Researcher: The target is steroid delta-isomerase from Actinomycetota.

Target sequence: MVASNEDIRTTVQRYLDLVAGGTAAEIVALYAPDAKLEDPVGSDVLVGHDAIRAFYESFEALKKKTNLVTLRTCAGHAAFHFEIVTEAGDMKYRMAPLEVMTFGDDGLITSMRAFWSDQDLVVEA

Starting nanobody, numbered sequentially along the chain: EVQLVESGGGLVQAGGSLRLSCVASGIDVASYDVAWYRQPPGNERDWVATILPRFTVRADSVKGRFTVSRDNAKNTLYLQMNSLEPEDTATYYCWDLGNKIWGQGTLVTVSS

The two are predicted to dock like this:
Amino acid sequence: MVASNEDIRTTVQRYLDLVAGGTAAEIVALYAPDAKLEDPVGSDVLVGHDAIRAFYESFEALKKKTNLVTLRTCAGHAAFHFEIVTEAGDMKYRMAPLEVMTFGDDGLITSMRAFWSDQDLVVEA
Amino acid sequence: EVQLVESGGGLVQAGGSLRLSCVASGIDVASYDVAWYRQPPGNERDWVATILPRFTVRADSVKGRFTVSRDNAKNTLYLQMNSLEPEDTATYYCWDLGNKIWGQGTLVTVSS
Repeated sequence: MVASNEDIRTTVQRYLDLVAGGTAAEIVALYAPDAKLEDPVGSDVLVGHDAIRAFYESFEALKKKTNLVTLRTCAGHAAFHFEIVTEAGDMKYRMAPLEVMTFGDDGLITSMRAFWSDQDLVVEA
Repeated sequence: EVQLVESGGGLVQAGGSLRLSCVASGIDVASYDVAWYRQPPGNERDWVATILPRFTVRADSVKGRFTVSRDNAKNTLYLQMNSLEPEDTATYYCWDLGNKIWGQGTLVTVSS
């Protein structure tokens, strides 16, 4: 069975909420045990829970806000655009990545690829 | 306790290159935000670059000449400075944004 579009939309929103205010353990629980993460595309592909957990742990302590801008779902896939604002020191760092996810029939994320580069970053004082 | 120790400063001629290091202890550099600042003689500290876990960003004045990177195995951040100009003369500091801790600084002097 294929994860429904409604279930995928719920998972994407939960993912963004967890990125903003959750723990790496909570985020990695959304991923399949053998999932792949490439963020950004062109970097090393991370495979499995240990690598993915370490990735999210690396920025877990940062104060962050997320806002979903656009989401499309079909056939066990999601493509979405969101804003993330990271507060660090006296500055805010705004990024608006595009992401594509695939989902297994159990509703877990099987892959995530994020599209952004340093040129997309906006720094606000 | 979090400590940041800068090194690699020195005297260099205009057009030259220098690589600064910031060695962290008490913090996993892959897990925390660190920025480079510089303080020109007689002036306030200016932001140079920030390395966050997911991205790096540099001030416009150093874009194309300075590169930031990290070596997680050595818990070290680097500032590679190329095409140095006399205006780059300053004491360079690394700054841990989360714990609000400065390093001791390393002096860079660029002669004409």

Modeller: Every structure and binding outcome here is a prediction, and nothing has been measured.

Researcher: What comes of the first step, S31→T in CDR1 with T56→S in CDR2?

Modeller: The pair is level with the parent by the score, and the parent stays. Position 31 has no stable contact either way. Serine loses T56's hydrogen bond to target D118, apparently at little cost.

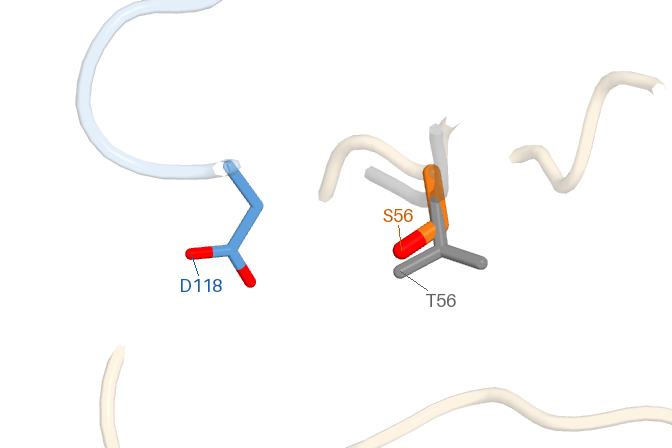
T56→S beside target D118, with the old side chain gray, the new one orange and target residues blue. Each close-up shows one of several predicted models, with close polar atoms joined by dashes; only those that persist from model to model count as bonds in the text.

Researcher: And P53→K with R54→F, both in CDR2?

Modeller: That design is expected to be a weaker binder. P53 rests against target S58, F59 and L62, while R54 forms a salt bridge with target D39, which phenylalanine cannot do. The variant has no reliable placement, so its contacts are unknown.

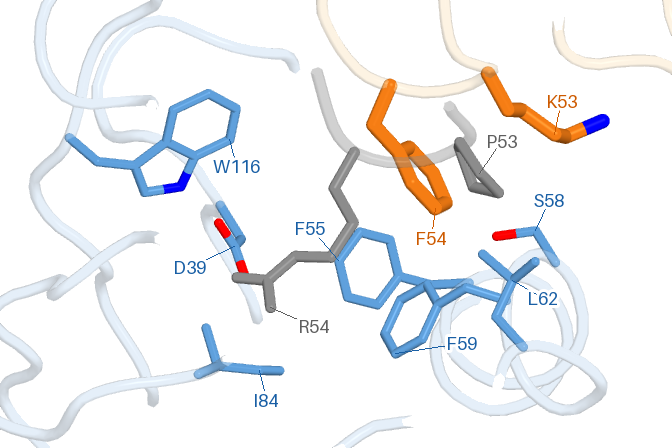
P53→K and R54→F near target D39, S58, F59 and L62.

Researcher: What about S31→L with F55→I in CDR2?

Modeller: It is inferior by the score. The binder's F55 lies against target W116 and L121, and branched isoleucine may fit there poorly. With two mutations and an uncertain pose, that is only a guess.

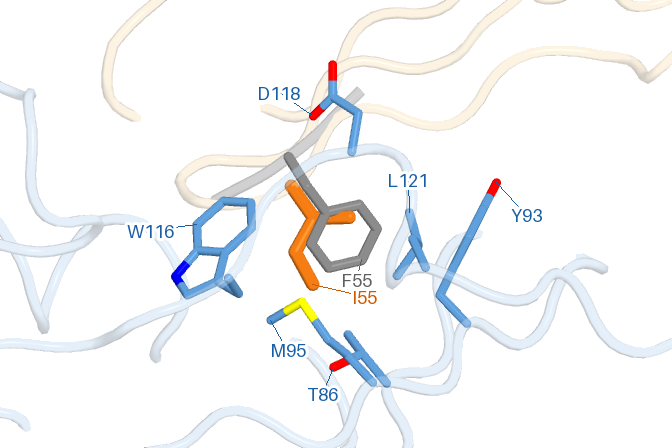
F55→I near target W116 and L121.

Researcher: Suppose it is F55→M, with A30→Y in CDR1.

Modeller: Weaker binding is expected. Flexible methionine replaces the ring beside target W116, and a bulky tyrosine appears where A30 makes no lasting contact. No dependable complex emerges to show which matters.

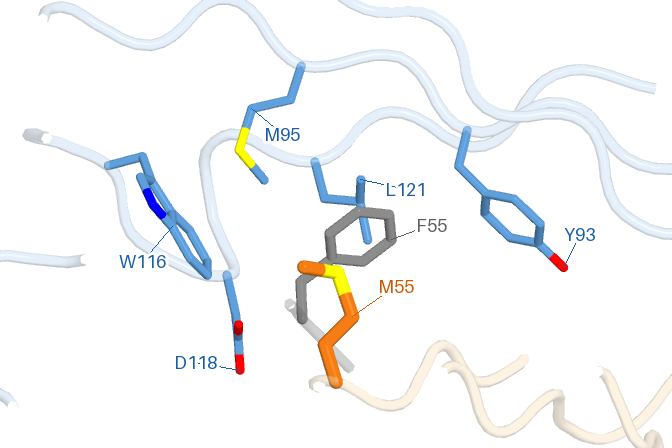
F55→M near target W116 and L121.

Researcher: How do D33→E in CDR1, R54→N and L97→S in CDR3 fare?

Modeller: By the score, they are inferior. D33 only grazes target L62, but asparagine gives up R54's charge, and serine removes the hydrophobic side chain lying on target A88 and G89. The pose again becomes uncertain.

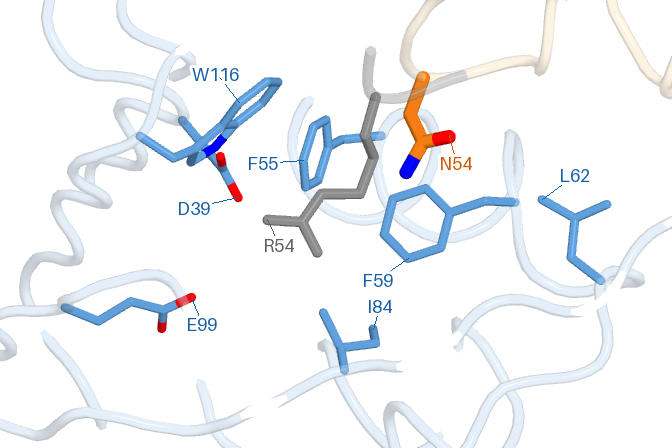
R54→N near target D39 and F59.

Researcher: And R54→K alone?

Modeller: We expect a weaker binder, with no trustworthy pose. Lysine keeps the positive charge, so charge alone seems insufficient. Arginine's longer reach and flat, multiple-donor tip probably suit the site between target D39 and F59.

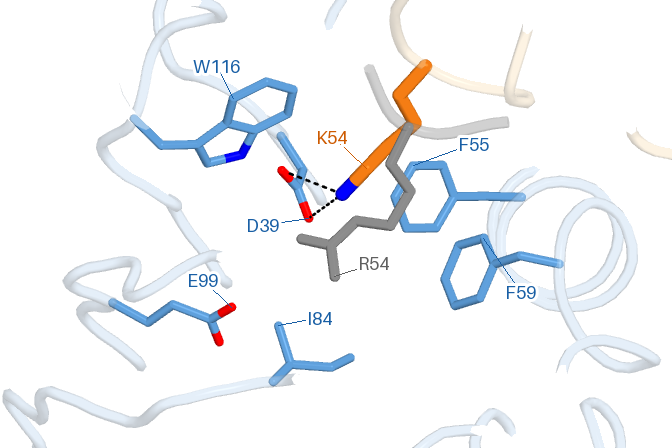
R54→K near target D39 and F59.

Researcher: Next comes D33→N, F55→A and, in CDR3, K100→E.

Modeller: This is far superior by the score and becomes the parent. N33 hydrogen-bonds to the backbone of target S58 and presses against L62. Small A55 still meets target W116, though no longer L121. E100 forms a salt bridge with target K63, where lysine had no stable partner.

The rest of CDR2 adjusts. R54 trades its salt bridge for a hydrogen bond to target S43, L52 leaves target Y93, and P53 leaves target F59. In CDR3, W95 gains target A88 and L97 gains target Y93. No single mutation can take the credit.

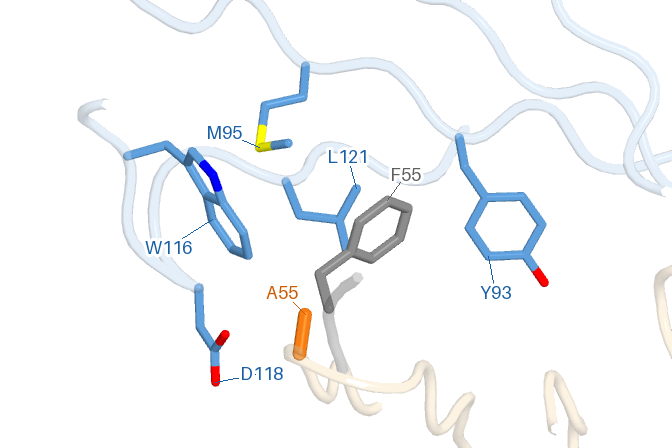
F55→A near target W116 and L121.

Researcher: What does Y32→D in CDR1 do to that parent?

Modeller: It is expected to give a stronger binder and is carried forward. Y32 only brushes target S58, and aspartate has no stable contact, so the benefit may be indirect. R54 gains target P40, and T56 adds a backbone hydrogen bond to target D118. However, N33 loses its packing on target L62, as does R54 on target W116.

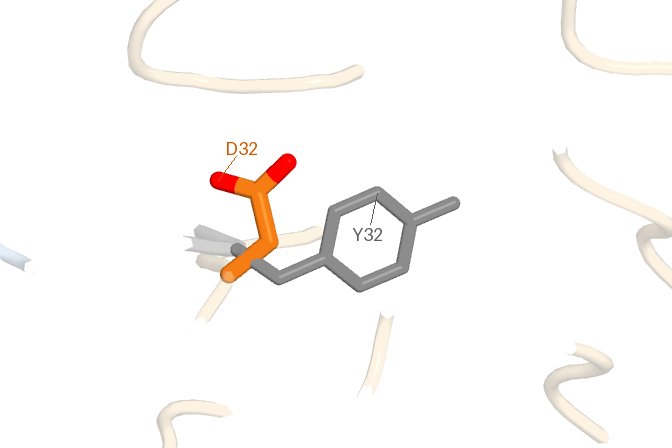
Y32→D, with no target residue close enough to draw.

Researcher: And G98→S in CDR3?

Modeller: The score is about unchanged, so glycine stays. It skims target A61 and L62, and serine adds only a light touch on target S58.

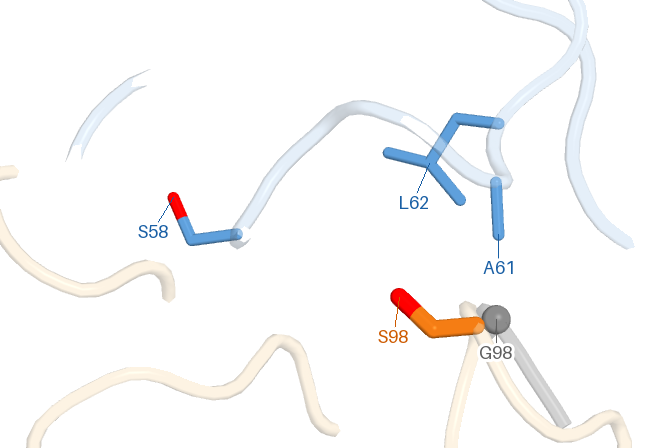
G98→S near target S58, A61 and L62.

Researcher: How about A35→V in CDR1, with T50→L and P53→A in CDR2?

Modeller: The combination is inferior by the score. V35 gains packing on target M91 and L52 returns to target Y93, while A53 loses proline's faint contact with target S58. L50 still lies against target Y93 but lacks threonine's hydroxyl, and that lost hydrogen bond may outweigh the new packing.

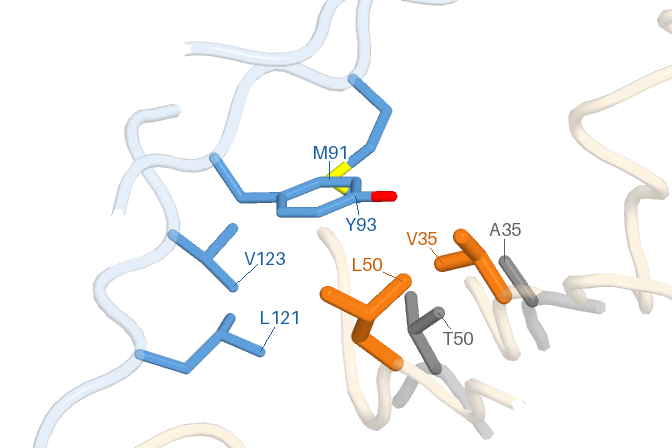
T50→L and A35→V near target M91 and Y93.

Researcher: What happens with P53→L, R54→A and L97→F?

Modeller: A much weaker binder is expected. L53 gains target F59, and F97 adds target L62 to leucine's contacts. But alanine abandons R54's hydrogen bonds to target S43 and the D39 backbone, along with its packing on target P40 and F55. That loss is the likeliest cause, given the result for lysine alone.

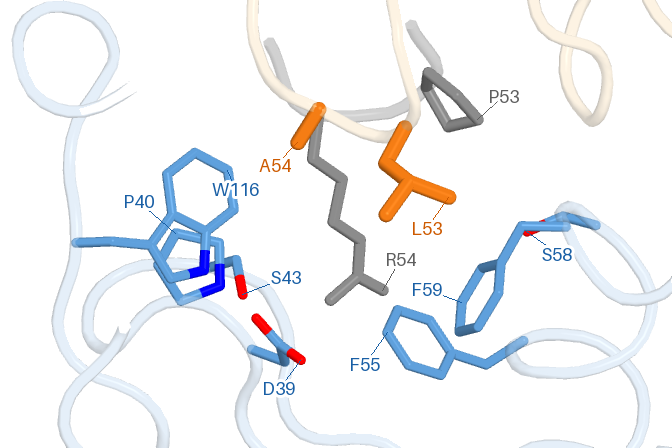
R54→A and P53→L near target D39, P40, S43 and F59.

Researcher: And P53→G with V57→A, both in CDR2?

Modeller: This pair is superior by the score, making it the new parent. G53 just grazes target F59, and A57 keeps target L121 while releasing V123. R54 leaves target F55, but N33 regains target L62 and L52 settles against target T86 and Y93. Smaller residues and glycine's flexibility may let the loop seat better, though the two effects cannot be separated.

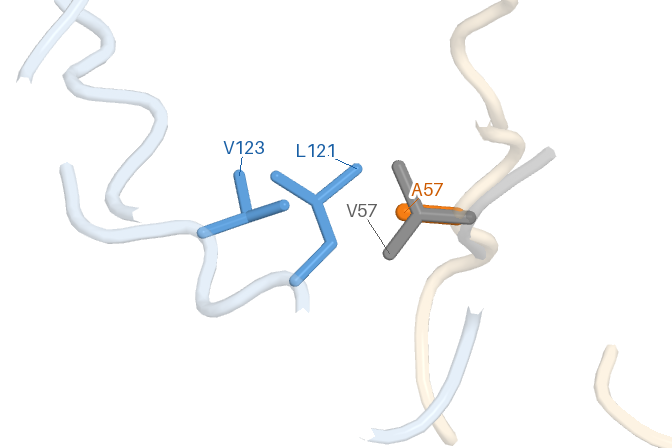
V57→A near target L121 and V123.

Researcher: What of D28→G in CDR1 with R58→Y in CDR2?

Modeller: Predicted binding is about the same, and the parent is retained. Neither position engages the target before or after, and A57 slips off target L121 without evident penalty.

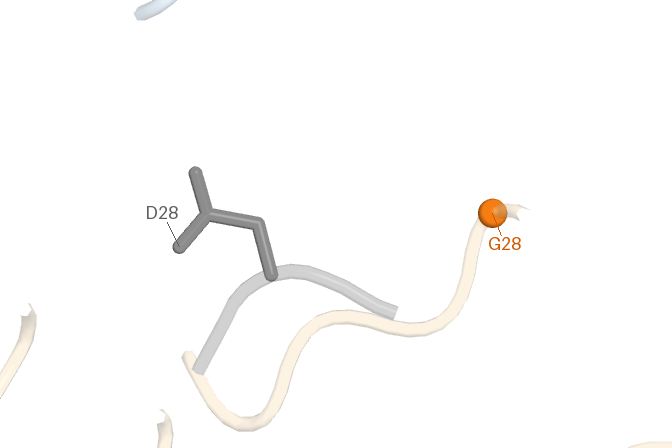
D28→G, with the old binder laid onto the new pose and no target residue close enough to draw.

Researcher: Take T50→I with L97→I.

Modeller: That is far inferior by the score. Like leucine, I50 touches target Y93 without hydrogen-bonding to it. I97, branched nearer the backbone, only skims target A88 and Y93, where leucine fits closely. N33 also loses target L62, and L52 loses target T86. Either mutation could be responsible.

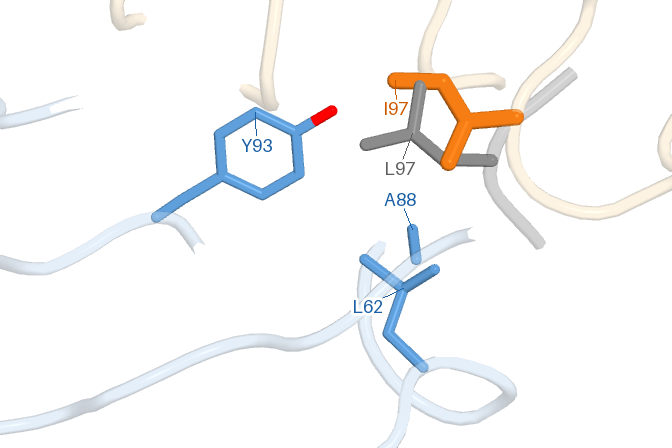
L97→I near target L62, A88 and Y93.

Researcher: And T56→K by itself?

Modeller: It ties with the parent by the score, so threonine remains. The side-chain hydrogen bond to target D118 goes, the backbone one persists, and no salt bridge appears. As with serine, side-chain identity seems to matter little here.

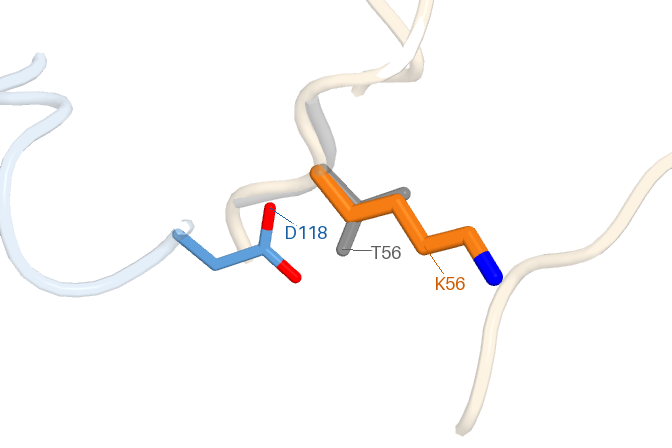
T56→K beside target D118.

Researcher: How do N33→W, L52→M in CDR2 and L97→I turn out?

Modeller: They are expected to make a far weaker binder. W33 spreads across target L62, T86, A88 and Y93 but loses the hydrogen bond to the S58 backbone. M52 swaps target T86 for L121, and I97 loses target Y93. Although the binder's Y37 gains a hydrogen bond to target D90, R54 loses target W116 and the D39 backbone. The bulky tryptophan may be displacing more useful contacts.

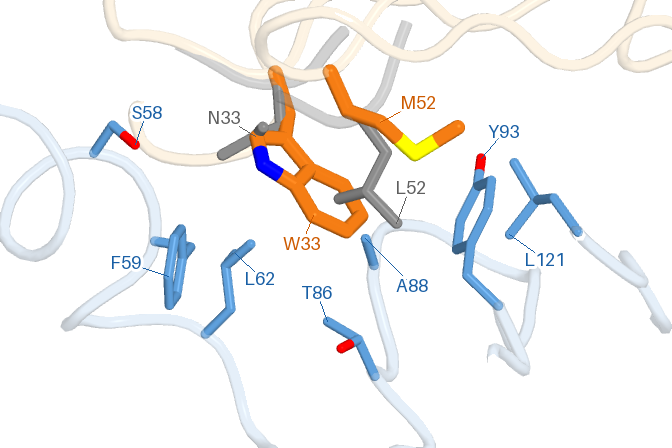
N33→W and L52→M near target S58, L62, T86, Y93 and L121.

Researcher: And V29→A in CDR1?

Modeller: The score hardly moves, and valine stays. Neither side chain makes a lasting contact with the target.

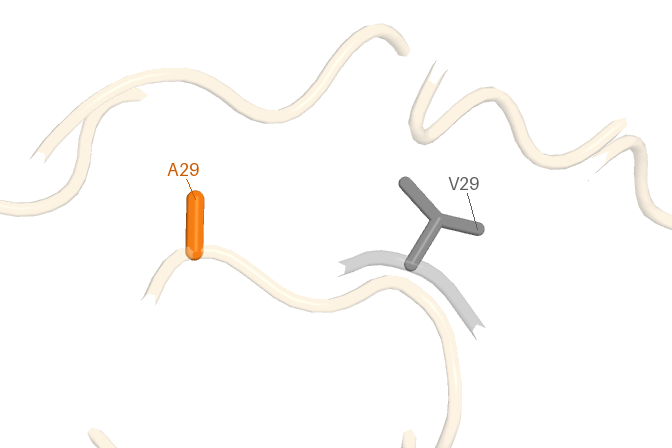
V29→A, with the old binder laid onto the new pose and no target residue close enough to draw.

Researcher: Which design is best overall?

Modeller: The one carrying Y32→D, D33→N, P53→G, F55→A, V57→A and K100→E. It is expected to be a far stronger binder than the start, and its predicted interface is confident.

Its sequence: EVQLVESGGGLVQAGGSLRLSCVASGIDVASDNVAWYRQPPGNERDWVATILGRATARADSVKGRFTVSRDNAKNTLYLQMNSLEPEDTATYYCWDLGNEIWGQGTLVTVSS

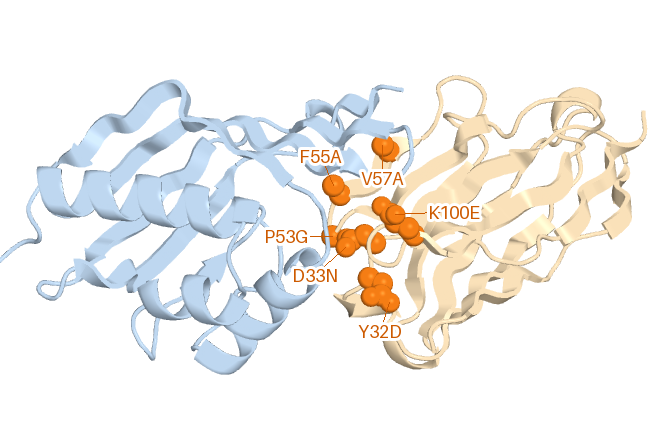
The whole final complex, with the target pale blue, the binder pale orange and side chains that differ from the start as orange spheres.

Researcher: What does this target want from a binder?

Modeller: The predictions favor a few well-placed hydrogen bonds surrounded by hydrophobic packing. The clearest preference is arginine at binder position 54, bonding to target S43 and the D39 backbone while lying against P40 and W116. They also favor T50's hydroxyl toward target Y93 and N33's amide toward the target S58 backbone, though that evidence comes from combined mutations.

Around these, the binder's L52 and L97 flank target Y93, its framework W47 covers target M91 and V123, and its W95 meets target G89. The best design has small residues at 53, 55 and 57 and acidic ones at 32 and 100, although E100's salt bridge is not among its final contacts. Position 56 tolerates change, meeting target D118 partly through its backbone.

The predictions argue against replacing R54, even with lysine. More tentatively, they disfavor purely hydrophobic residues at 50, bulk at 33 and isoleucine at 97, as well as extra packing gained at the expense of the main hydrogen bonds.